User: The target is DNA polymerase III subunit beta from Porphyromonas macacae.

Target sequence: MNNVLKITKVNPSKELIGKLEALLANMQIFYTNLRALHWHIEGKQFFELHKQYENLYDEMAEQIDEVAERLLQLGAKPENKFSEYLKISSIKEIGKISDAKEGIAIVEEGYGVLISLEREIIDAAEPVKDEVTTDLMVGFLGGQEKLIWMLNAYKG

Starting nanobody: QVQLVETGGGLVQTGGSLRLSCKASGRTSNIISMGWFRQAPGKERDFVAKIYSYVDKTTYADSVKGRFTISRDNASNMVYLLMNNLKPEDTAVYYCAANVSVRRRRRRRGRVVYWGQGTQVTVSS

This is the structural model for those sequences.
Amino acid sequence: MNNVLKITKVNPSKELIGKLEALLANMQIFYTNLRALHWHIEGKQFFELHKQYENLYDEMAEQIDEVAERLLQLGAKPENKFSEYLKISSIKEIGKISDAKEGIAIVEEGYGVLISLEREIIDAAEPVKDEVTTDLMVGFLGGQEKLIWMLNAYKG
Amino acid sequence: QVQLVETGGGLVQTGGSLRLSCKASGRTSNIISMGWFRQAPGKERDFVAKIYSYVDKTTYADSVKGRFTISRDNASNMVYLLMNNLKPEDTAVYYCAANVSVRRRRRRRGRVVYWGQGTQVTVSS
Repeated sequence: MNNVLKITKVNPSKELIGKLEALLANMQIFYTNLRALHWHIEGKQFFELHKQYENLYDEMAEQIDEVAERLLQLGAKPENKFSEYLKISSIKEIGKISDAKEGIAIVEEGYGVLISLEREIIDAAEPVKDEVTTDLMVGFLGGQEKLIWMLNAYKG
Repeated sequence: QVQLVETGGGLVQTGGSLRLSCKASGRTSNIISMGWFRQAPGKERDFVAKIYSYVDKTTYADSVKGRFTISRDNASNMVYLLMNNLKPEDTAVYYCAANVSVRRRRRRRGRVVYWGQGTQVTVSS
């Protein structure tokens, strides 16, 4: 750890690390919620949403790994216990949701939490000049904000 | 695939101003940031300035802070570099660059940098 930080010349703050840990926890709970939505969706919009929910949790799995590995690169150890994720996350577990309107609202709310945290992480990265974390967060924001626009269009 | 086309280079006297323009086309929705680099003869390519997509954040090399301003027009997919109070040491080929997020299903999301062809800026004494 010390050798990595010495070579990369990044000196992360407690604030930056804490916000990345919060993002990881929220993503892990949201990932499981997306899988539940995928399993339980019923009705006229089944084929669209069953596939869309799958696309979302596949993307979330990649983003989770990127956040965890960024924590490692910054000299932290990413949390791996789901019981700890539940304590940290502001996103809560959901029930068995089959209704399309309800599921879409859950997706919008979850991404709203992630987007807010990602913007906070960008702010926390600036004083320590962590441009790699900023680039990672901006990459997430691009896809997630586009999705919010599309979901609002879908709802009418 | 992102294509970048620079315009606005030229000859200017010390103390003068120029505005460089860069138009991005193609799959621009995955652009994380755009910016400018410059390369003087016999020297390495140096960072000048960048502007992030989706957030209001810019970054400048120390040598140009206070003199250069980067800006973006999202409607036209244009990025601009306004260069004021130019000095002979600003003479270089200026390259537009785009840092793009790419998806690889077998591997994590990666980054690719696309470059423009460059535009010459010459600052005379």

Advisor: All structures and binding outcomes here are computational predictions, and none has been measured.

User: Numbering each chain sequentially, what does T59S do? The nanobody's Thr59, in CDR2, only grazes the target's Glu131.

Advisor: Predicted binding is essentially unchanged. Serine keeps that faint contact, so threonine's methyl group seems dispensable.

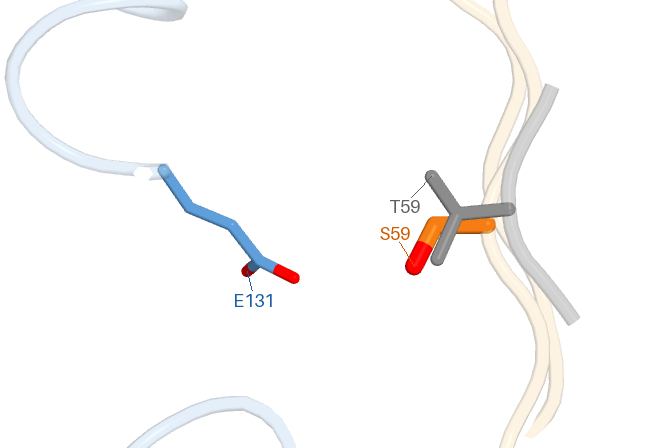
T59S beside target Glu131, with the old side chain gray, the new one orange and target residues blue. Dashes in these pictures mark polar contacts in a single prediction; the text follows the consensus of the predictions, so the two can differ.

User: And Y54V? Tyr54 in CDR2 lies against the target's Gly142, and its backbone hydrogen-bonds to the target's Arg119.

Advisor: The modelled interface holds steady, so the parent stays. Valine keeps the backbone bond and packs against the target's Val138 and Leu141, which may compensate for the missing ring.

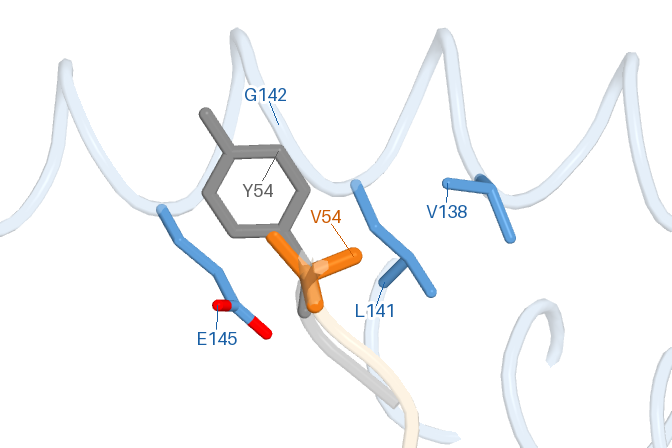
Y54V with target Val138, Leu141, Gly142 and Glu145.

User: What about T59D, at the threonine that brushes the target's Glu131?

Advisor: It is predicted to weaken binding, and no reliable pose emerges. Since neutral serine is tolerated, repulsion between aspartate and Glu131 is a plausible cause.

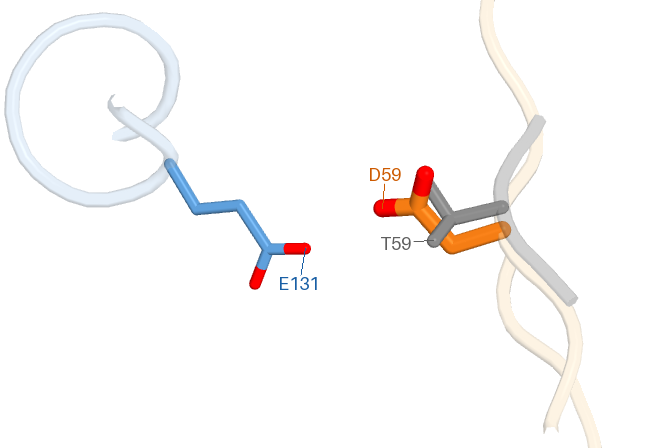
T59D beside target Glu131.

User: Arg103 in CDR3 forms a salt bridge with the target's Glu59. How does R103P fare?

Advisor: Predicted binding stays about level. Proline makes no lasting target contact, suggesting that this bridge contributes little. The parent keeps its arginine.

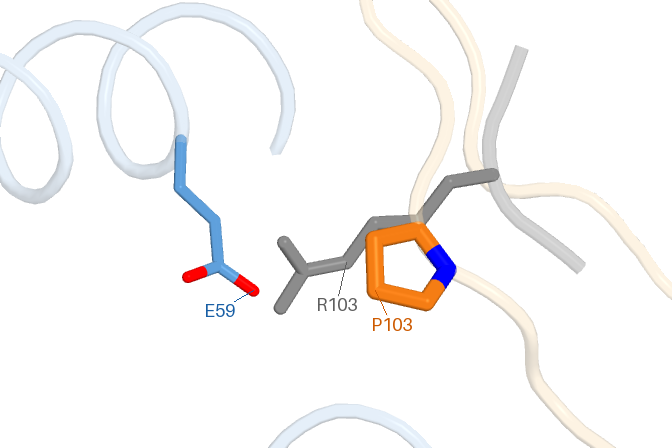
R103P near target Glu59.

User: What happens with S53K? Ser53 in CDR2 just reaches the target's Val138.

Advisor: The modelled interface deteriorates, with no dependable placement of the nanobody. A long lysine may not fit this part of the loop, though the contacts do not settle the cause.

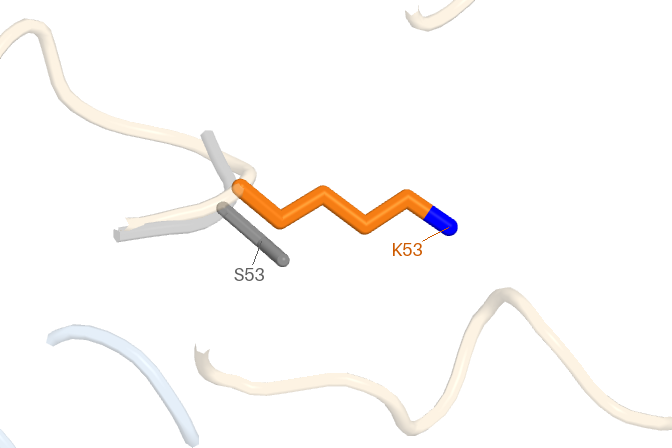
S53K, with no target residue close enough to be drawn.

User: And R108K? Arg108 in CDR3 lightly touches the target's Glu62 and Glu69.

Advisor: It makes little difference to predicted binding and is not kept. Lysine forms salt bridges with the target's Asp65 and Glu69, but exposed ion pairs often gain little, because water already solvates the charges well.

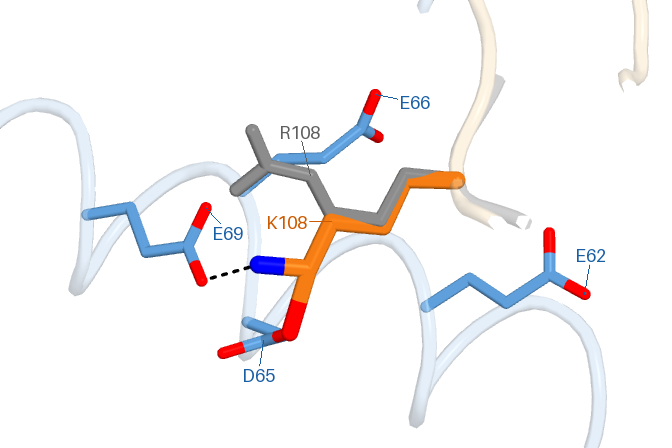
R108K with target Glu62, Asp65, Glu66 and Glu69.

User: Ile32 in CDR1 nestles against the target's Asp135 and Val138. What does I32F do?

Advisor: It is predicted to impair binding, leaving the pose uncertain. Both residues are hydrophobic, so shape probably matters: a rigid ring may crowd the helix where isoleucine fits.

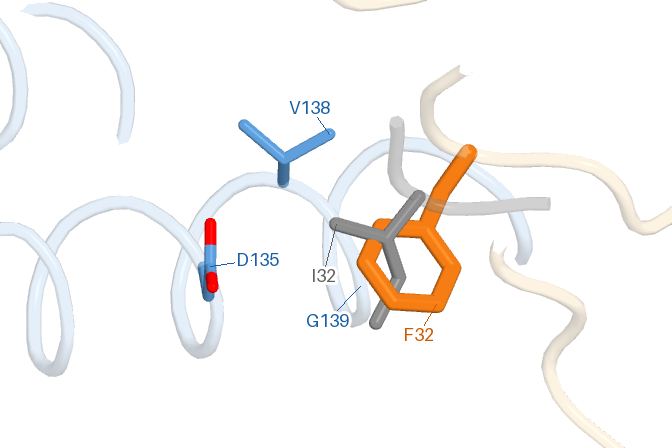
I32F with target Asp135, Val138 and Gly139.

User: How about Y52V? Tyr52 in CDR2 covers the target's Thr134, Asp135 and Val138, and hydrogen-bonds to Asp135.

Advisor: Predicted binding weakens, and the mutant has no convincing pose. Valine probably cannot span the same surface, and its side chain offers no hydrogen bond.

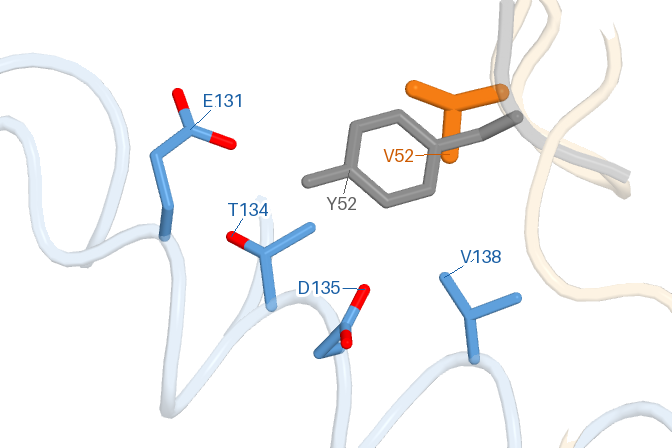
Y52V with target Glu131, Thr134, Asp135 and Val138.

User: Arg111 in CDR3 makes only glancing contact with the target's Asp135. What about R111Y?

Advisor: This mutation is predicted to improve binding, and the mutant becomes the parent. Tyrosine packs against Asp135, perhaps offering a firmer surface than flexible arginine. Elsewhere, the nanobody's Arg103 now rests on the target's Glu62, while its Arg109 loses a salt bridge to Glu59, so loop rearrangement may contribute.

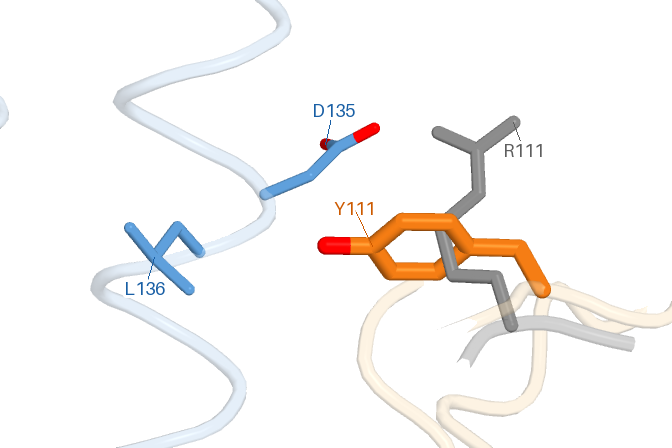
R111Y with target Asp135 and Leu136.

User: What about S29Q/S53N/Y54D? Ser29 in CDR1 and Ser53 skim the target's Lys146 and Val138, respectively. Tyr54 makes its backbone bond to Arg119 and packs on Leu141 and Gly142.

Advisor: The modelled interface deteriorates sharply, with no trustworthy pose. Aspartate may suit that nonpolar patch poorly, unlike tyrosine or valine, but the three effects cannot be separated.

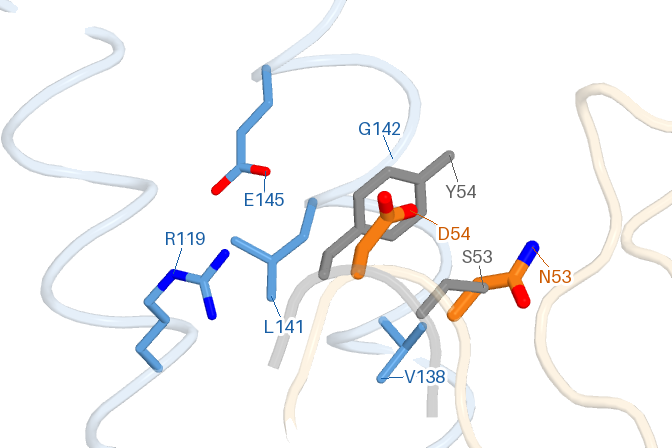
Y54D and S53N with target Arg119, Val138, Leu141, Gly142 and Glu145.

User: Ser101 in CDR3 has no persistent target contact. How does S101N do?

Advisor: It is predicted to weaken binding. Asparagine grazes the target's Gly139, and the nanobody's Arg109 regains its bridge to Glu59, but Arg103 and Tyr111 lose their packing on the target's Glu62 and Asp135. The larger side chain may displace the loop.

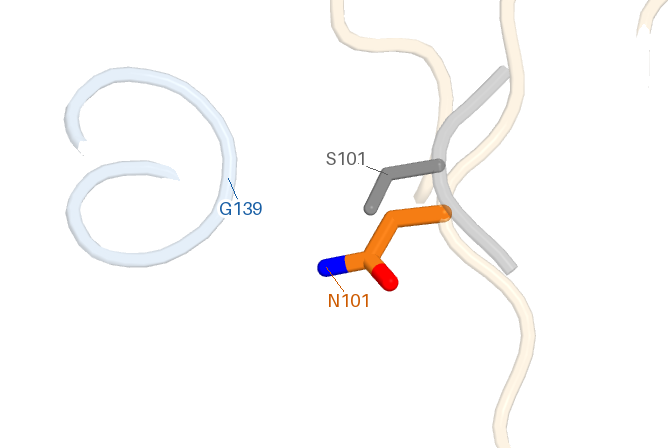
S101N beside target Gly139.

User: And S53Y/K57T/R109M? Ser53 brushes the target's Val138. Lys57 in CDR2 lies on Ile122 and pairs with Glu126, while Arg109 in CDR3 packs against Glu66, Leu136 and Phe140 and forms a salt bridge with Glu66.

Advisor: Together they are predicted to impair binding severely, and no clear pose remains. Removing two salt-bridging residues could be responsible, as could added bulk at position 53.

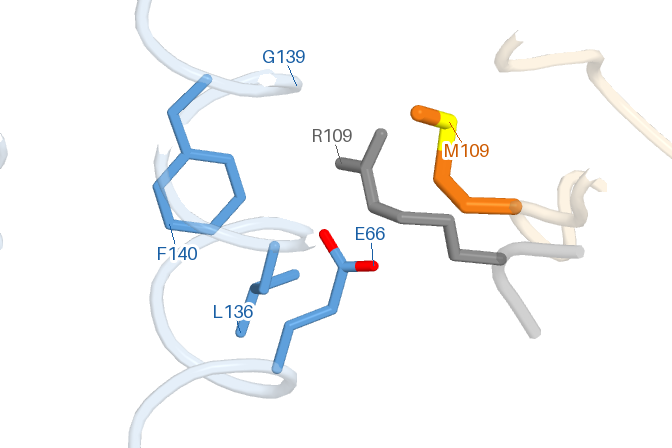
R109M, laid onto the parent's pose, with target Glu66, Leu136, Gly139 and Phe140.

User: What does N30S/N99L/Y111E do? Asn30 in CDR1 has no stable target contact. Asn99 in CDR3 just reaches the target's Asp135, which Tyr111 packs against.

Advisor: The modelled interface deteriorates. Ser30 stays out of contact and Leu99 packs on Asp135, but Glu111 puts a negative charge beside that aspartate. The nanobody's Arg103 also loses its packing on Glu62. Repulsion is a likely contributor, though no mutation is isolated.

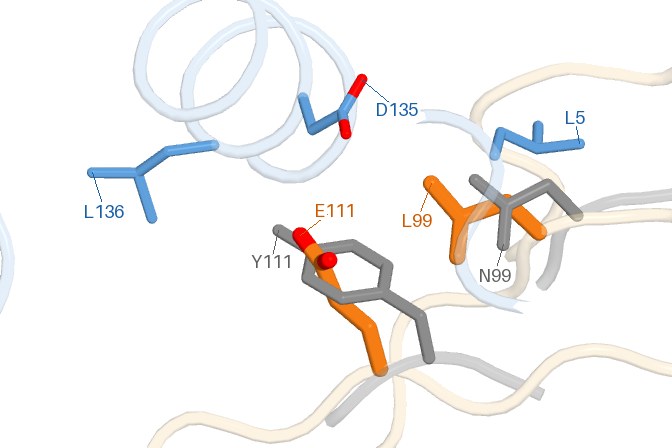
Y111E and N99L with target Leu5, Asp135 and Leu136.

User: How about S29T/Y52F/S53Y? The serines lightly touch the target's Lys146 and Val138, and in this parent Tyr52 rests on Thr134.

Advisor: Predicted binding weakens greatly, without a reliable pose. Losing the hydroxyl at 52 could matter, but every mutant that enlarges Ser53 has fared worse, making crowding there another suspect.

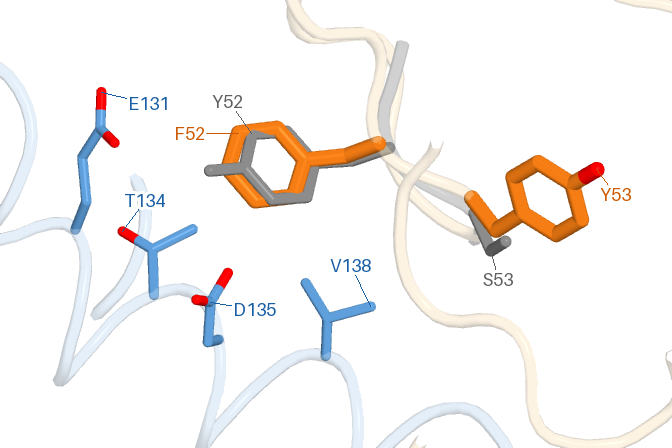
Y52F and S53Y with target Glu131, Thr134, Asp135 and Val138.

User: And N99L/R108K/G110I, all in CDR3? Asn99 grazes the target's Asp135, while Arg108 and Gly110 make no consistent target contact in this parent.

Advisor: This mutant is predicted to strengthen binding substantially and becomes the parent. Leu99 and Lys108 only brush the target's Asp135 and Glu69, respectively, and Ile110 makes no lasting contact. The nanobody's Arg106 gains a backbone hydrogen bond to the target's Glu62. These contacts hardly explain so large a gain. The loop may be better shaped, but no single mutation can be credited.

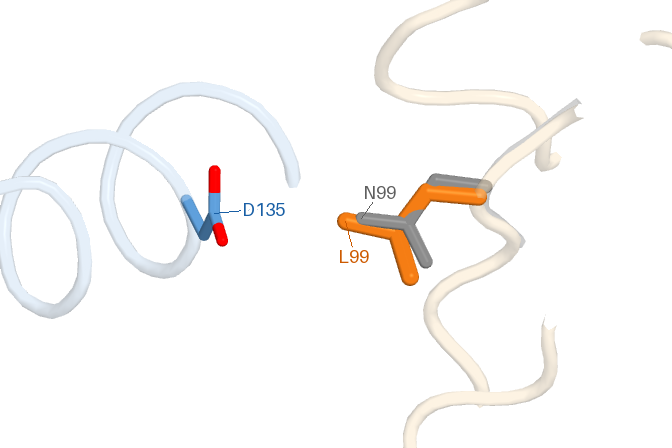
N99L beside target Asp135.

User: What happens with Y52E, at the tyrosine resting on the target's Thr134?

Advisor: It is predicted to impair binding markedly. The nanobody adopts a different pose, with Glu52 against the target's like-charged Glu131. Since valine also does poorly here, lost aromatic packing probably matters alongside repulsion.

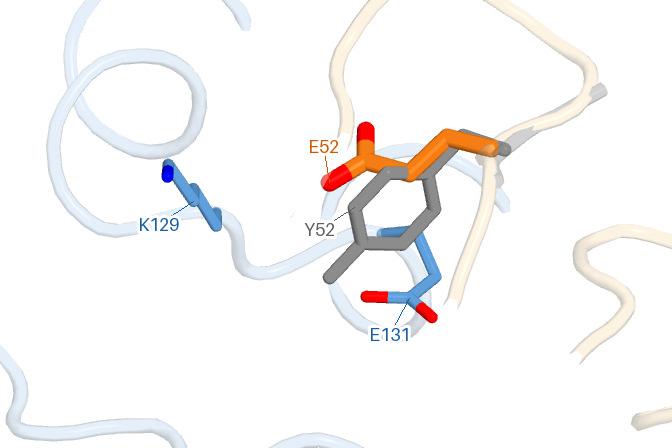
Y52E, with the parent laid onto the mutant's pose, near target Lys129 and Glu131.

User: Which design is best overall, and what does this target want?

Advisor: The best carries N99L/R108K/G110I/R111Y. It is predicted to bind far better than the starting nanobody, with moderate confidence in the modelled interface.

Its sequence: QVQLVETGGGLVQTGGSLRLSCKASGRTSNIISMGWFRQAPGKERDFVAKIYSYVDKTTYADSVKGRFTISRDNASNMVYLLMNNLKPEDTAVYYCAALVSVRRRRRKRIYVVYWGQGTQVTVSS

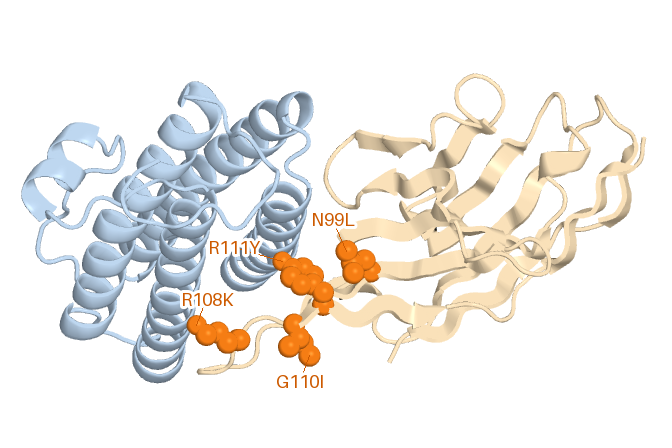
The whole final complex, with the target pale blue, the nanobody pale orange and mutated side chains as orange spheres.

The predictions favor close packing on the target's helix around Thr134, Asp135 and Val138, using the nanobody's branched Ile32 and aromatic Tyr52 and Tyr111. Position 54 accepts tyrosine or valine while its backbone bonds to the target's Arg119.

Positive side chains meet the surrounding acidic surface. From nanobody to target, Lys50 pairs with Glu131, Lys57 with Asp123 and Glu126, Arg103 with Glu62 and Glu66, Arg105 with Asp58, and Arg109 with Glu66. Most are not tested individually, and extra salt bridges need not help. The combination of Leu99, Lys108 and Ile110 is favored despite little direct contact.

The predictions argue against extra bulk at nanobody positions 32, 53 and 101, and against acidic residues at 52 and 59. Acids at 54 and 111 also look unfavorable, though that evidence comes only from combined mutations.